Minibinder design against a Bacillota class II aldolase

This site on the class II aldolase from a Bacillota bacterium posed a problem of mixed chemistry. Its largely helical surface set aliphatic and aromatic side chains beside charged ones, so a binder had to cover the nonpolar parts without burying a charge that lacked a partner. All structures and effects described here were computed, with the predicted interface as the basis for judgment, and none was measured.

Target sequence: MKDQALREKTIEISRLTLSRGLTIGTSGNVSARCEDGVSFLITPSGMDYDAIVPDDIVEVDIDTGGRTGRRVPSIETGLHRKIYMARPDVGAIVHVHPPLATGLAVARRPLPVIADMCALAFGGQVEVAEYGTSGSTELADNVVRALGSRNAVLMANHGSIGVGNDLDQALFIGDLLEKMCLTYYFATIAGGAVAITDEAINILKSGVGRTYGQPGEG

Starting binder sequence: SEIDFLRQMLKENFAGVREAMIELLEELLKKAKGEQKEQVEDAIATLKRLKKELAGTDDDVEISRIAREMAKAAPVIKTAKEEQAEAAANN

The 91-residue minibinder met the target through helices 1 and 3. Each round tested a substitution in the parent, meaning the best design up to that point.

Round 1. Lysine in place of Ser64, in binder helix 3, was expected to reduce affinity sharply. The serine had rested against target Arg20 and hydrogen-bonded to target Lys179, whereas the variant could not be placed with confidence. A long cationic side chain between two positive groups probably brought both crowding and repulsion.

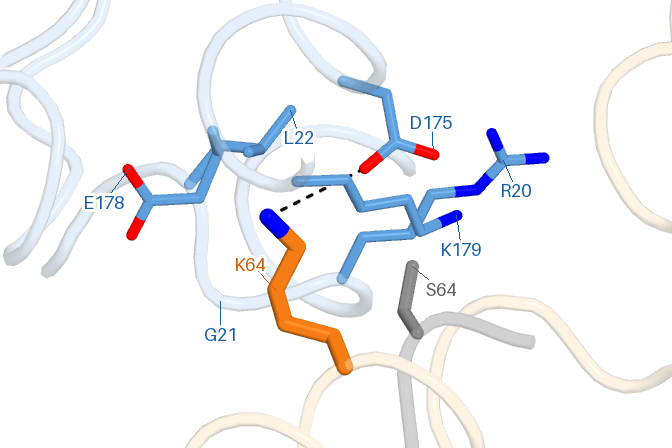
Lysine in place of binder Ser64 near target Arg20, Asp175 and Lys179, with the old side chain gray, the new one orange and target residues blue. Throughout, dashed lines are the polar contacts of just the one model drawn; a bond that most other predictions lack is treated as absent in the text.

Round 2. Phenylalanine in place of Leu10, in binder helix 1, made a far poorer predicted binder. Leucine had nestled against target Met117, Leu176 and Lys179. No reliable complex emerged with the rigid ring, which suggested that this space was particular about shape.

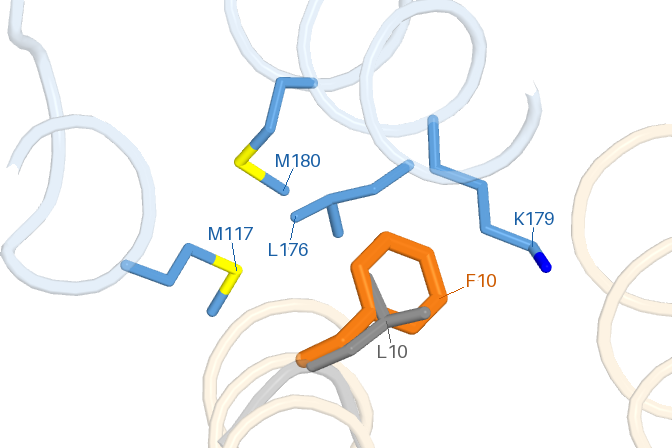
Phenylalanine in place of binder Leu10, with target Met117, Leu176, Lys179 and Met180.

Round 3. With lysine in place of Met21, in binder helix 1, affinity was expected to fall steeply. Methionine had lain against target Phe186, and without it the binding mode became uncertain. A charged tip was presumably a poor exchange for nonpolar cover of that ring.

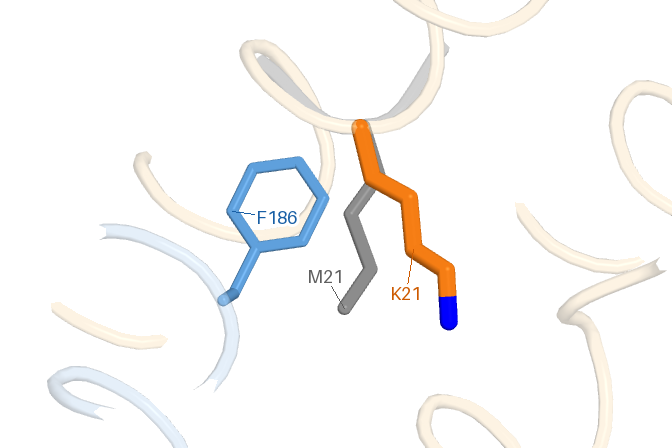
Lysine in place of binder Met21, with target Phe186.

Round 4. Lysine in place of Ala67, in binder helix 3, gave a much poorer predicted binder. Alanine had only grazed target Leu182, and the variant found no dependable docking position. Lysine may have been too long for the gap, and its charge would have come near target Lys179.

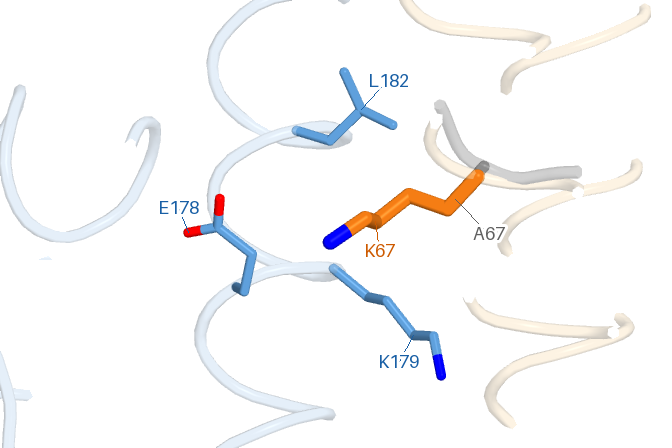
Lysine in place of binder Ala67, with target Glu178, Lys179 and Leu182.

Round 5. Alanine in place of Val17, in binder helix 1, was expected to reduce affinity greatly. Valine had fitted against target Thr183 and Phe186, but the alanine version had no well-defined placement. Trimming the branched side chain probably left a hollow in the interface, and the starting design remained the parent.

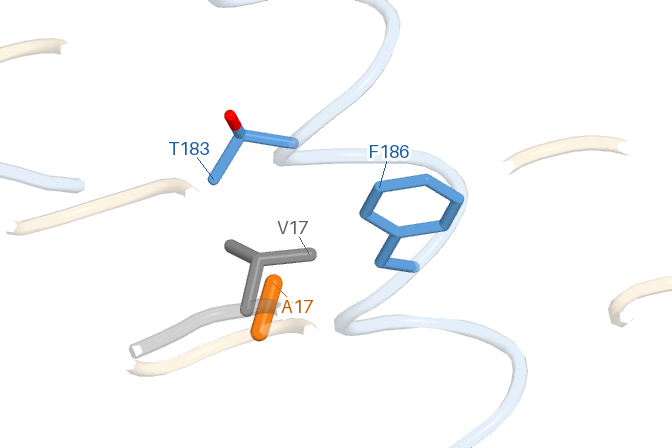
Alanine in place of binder Val17, with target Thr183 and Phe186.

Round 6. Serine in place of binder Ala67 was expected to enhance affinity greatly, and this design became the parent. Where alanine had brushed target Leu182, serine sat against target Lys179. Binder Leu6 also reached target Met117, and binder Met70 met target Leu182. Given the result with lysine, the position seemed to suit a small, uncharged polar group. No hydrogen bond from the serine appeared, so the gain may have come from closer seating of both helices.

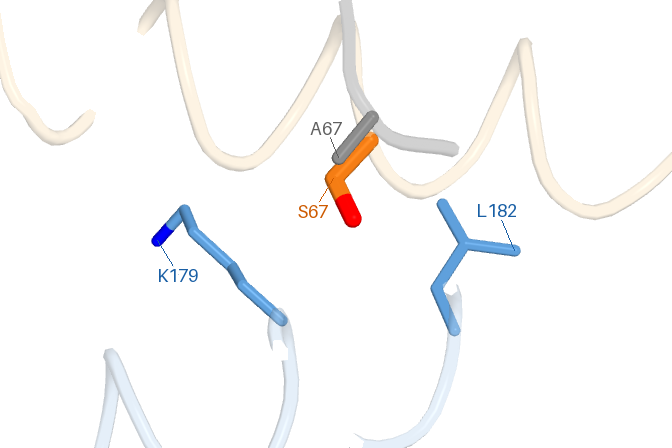
Serine in place of binder Ala67, with target Lys179 and Leu182.

Round 7. A far poorer predicted binder came from phenylalanine in place of Leu6, in binder helix 1. The ring kept leucine's contacts with target Leu120, Ala121 and Phe172 but lost Met117, and binder Arg7 came away from target Phe172. A new hydrogen bond from binder Glu2 to target Gln169 did not compensate. The bulkier side chain probably shifted this end of the helix.

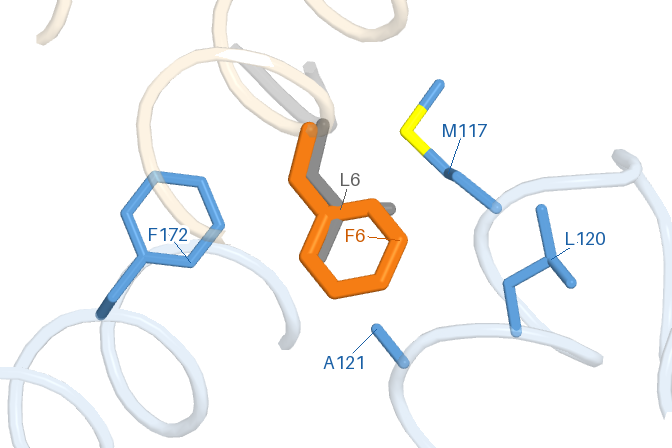
Phenylalanine in place of binder Leu6, with target Met117, Leu120, Ala121 and Phe172.

Round 8. Tyrosine in place of Asp60, in binder helix 3, was expected to reduce affinity severely. Aspartate had lain against target Arg20 in a salt bridge, while the tyrosine variant yielded no trustworthy complex. Lost charge pairing, added bulk or both could have been responsible.

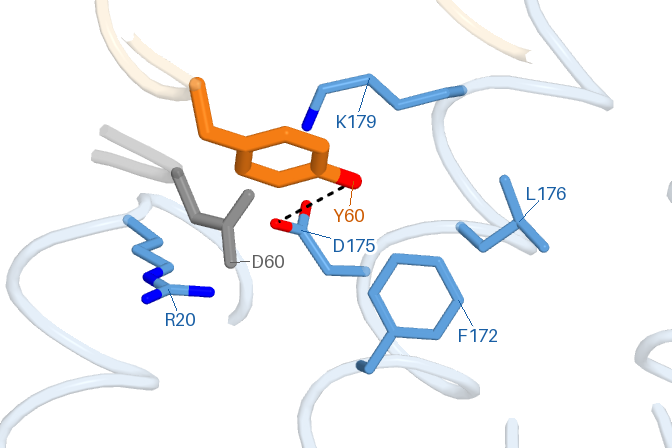
Tyrosine in place of binder Asp60, with target Arg20, Phe172, Asp175, Leu176 and Lys179.

Round 9. Methionine in place of binder Leu10 produced a poorer predicted binder. It still touched target Met117, Leu176 and Lys179, and binder Ala71 gained target Leu182. However, binder Leu6, Arg7 and Phe14 lost their hold on target Met117, Phe172 and Leu182, respectively. Flexible methionine seemed easier to accommodate than phenylalanine, but leucine's compact branch apparently seated the helix best.

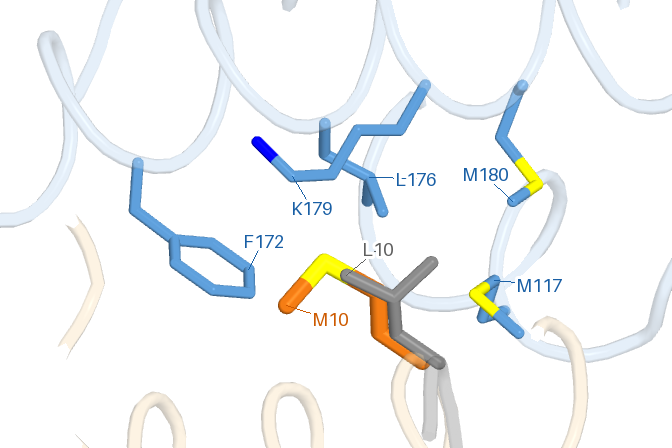
Methionine in place of binder Leu10, with target Met117, Phe172, Leu176, Lys179 and Met180.

Round 10. Threonine in place of Val61, in binder helix 3, made a better predicted binder and was carried forward alongside Ser67. Valine had only skimmed target Leu16, Ser19 and Arg20. Threonine settled against Ser19 and Arg20 and hydrogen-bonded to the arginine, while binder Asp60 gained contact with target Phe172. Exchanging a methyl for a hydroxyl at similar size probably suited this polar edge.

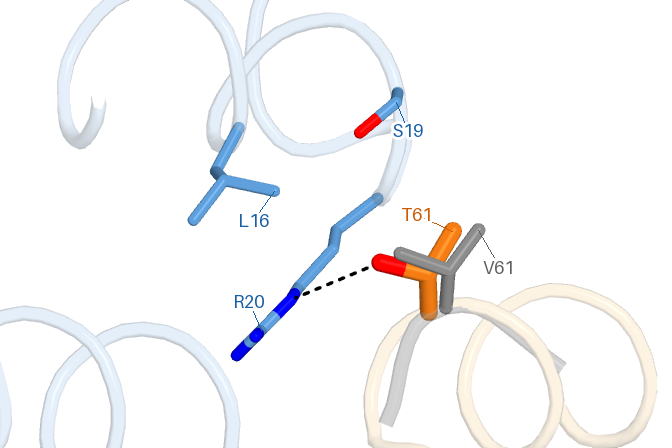
Threonine in place of binder Val61, with target Leu16, Ser19 and Arg20.

Round 11. Tryptophan in place of binder Asp60 was expected to reduce affinity by a wide margin. The parent's aspartate had touched target Phe172 and formed a salt bridge with target Arg20, and the variant's position on the target was left unresolved. As with tyrosine, a large neutral ring appeared unable to stand in for a small acid.

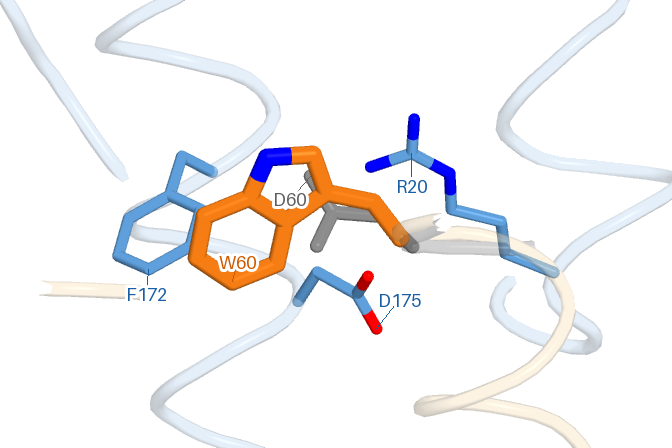
Tryptophan in place of binder Asp60, laid onto the earlier design's pose, with target Arg20, Phe172 and Asp175.

Round 12. Leucine in place of Arg68, in binder helix 3, left the design a poorer predicted binder. Arginine had hydrogen-bonded to the backbone of target Arg20 and leaned on target Gly21, both of which leucine scarcely reached. Binder Arg7 and Asp60 also lost contact with target Phe172. This spot seemed to call for a long hydrogen-bond donor.

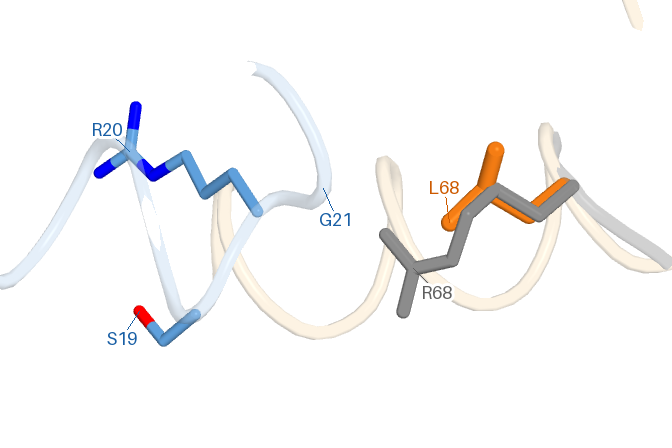
Leucine in place of binder Arg68, with target Ser19, Arg20 and Gly21.

Round 13. Leucine in place of Ala74, in binder helix 3, was expected to enhance affinity, and it joined Ser67 and Thr61 in the parent. In the preceding parent, alanine had made only glancing contact with target Ile189. Leucine spread across target Leu182, Tyr185, Phe186 and Ile189, probably filling hydrophobic space that a methyl group had left open.

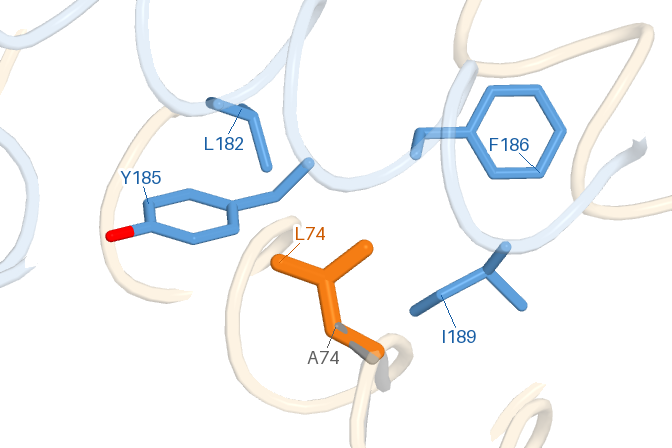
Leucine in place of binder Ala74, with target Leu182, Tyr185, Phe186 and Ile189.

Round 14. Isoleucine in place of Phe5, in binder helix 1, was expected to leave affinity about the same, and the parent was kept. Both side chains rested on Tyr212 in a target loop, so this contact did not appear to need an aromatic partner.

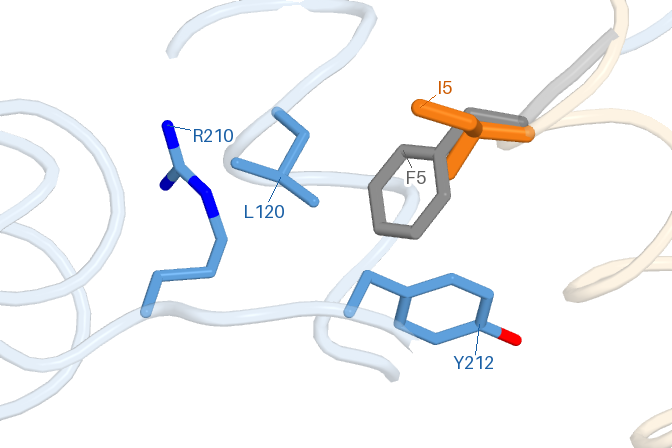
Isoleucine in place of binder Phe5, with target Leu120, Arg210 and Tyr212.

Round 15. With valine in place of Gln8, in binder helix 1, the design was a comparable predicted binder and was not adopted. Glutamine had made no lasting contact with the target. Valine reached target Tyr212, and binder Arg68 touched target Gly21, but these apparently peripheral contacts added little.

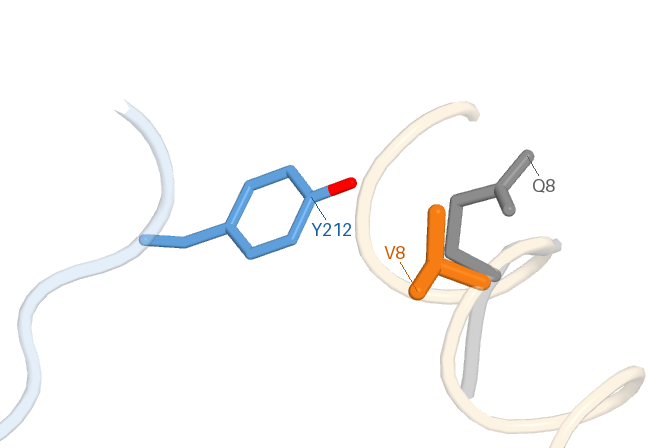
Valine in place of binder Gln8, with target Tyr212.

Round 16. Tryptophan in place of binder Phe5 made little difference to expected affinity, so the parent stood. The larger ring kept target Tyr212 and added Leu120 and Arg210, while binder Lys78 lost target Ile189. Together with isoleucine, this suggested a position that tolerated hydrophobic side chains of varied size.

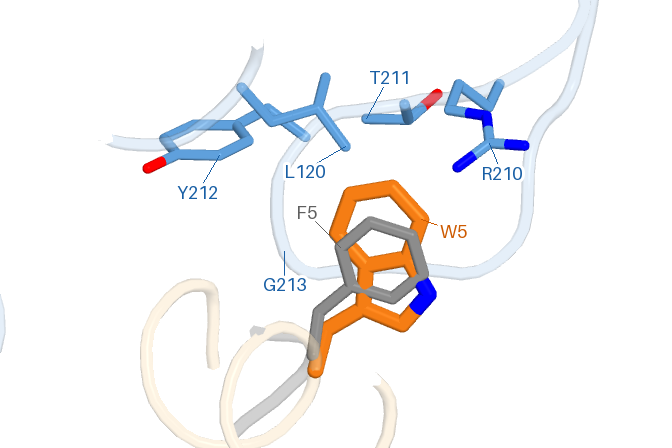
Tryptophan in place of binder Phe5, with target Leu120, Arg210, Thr211, Tyr212 and Gly213.

The best design overall came from round 13 and carried threonine in place of Val61, serine in place of Ala67 and leucine in place of Ala74. It was a far better predicted binder than the start, with a confidently modelled interface.

Final binder sequence: SEIDFLRQMLKENFAGVREAMIELLEELLKKAKGEQKEQVEDAIATLKRLKKELAGTDDDTEISRISREMAKALPVIKTAKEEQAEAAANN

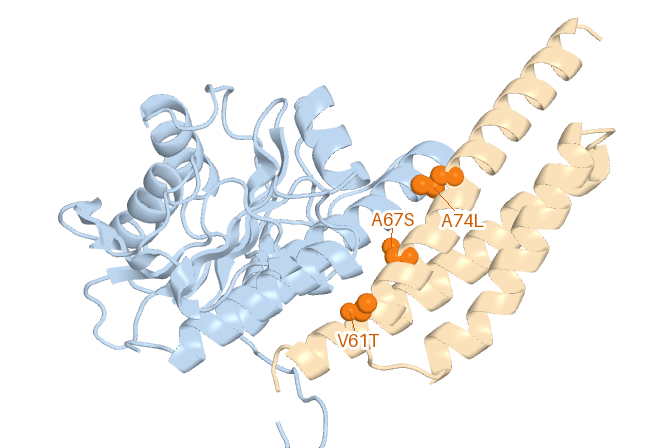
The whole final complex, with the target pale blue, the binder pale orange and the side chains that differ from the start as orange spheres.

On the target's nonpolar surface, the predictions favored closely fitted, mostly aliphatic side chains. These were binder Leu6 and Leu10 around target Met117, Phe172 and Leu176, binder Val17 and Met21 on target Phe186, and binder Leu74 across the patch from target Leu182 to Ile189.

Around target Arg20 and Lys179, they favored small polar binder residues, namely Asp60, Thr61, Ser64 and Ser67, with Arg68 reaching the target backbone. In the final model, Ser64 hydrogen-bonded to target Asp175 as well as Lys179. The Asp60 salt bridge and a steady Ser67 contact were no longer evident there, so the value of those residues may have lain partly in their fit.

The predictions disfavored aromatic rings at binder positions 6, 10 and 60, methionine at 10, lysine at 21, 64 and 67, alanine at 17 and leucine at 68. Binder positions 5 and 8, beside target Tyr212, accepted the substitutions tried but offered no expected gain in affinity.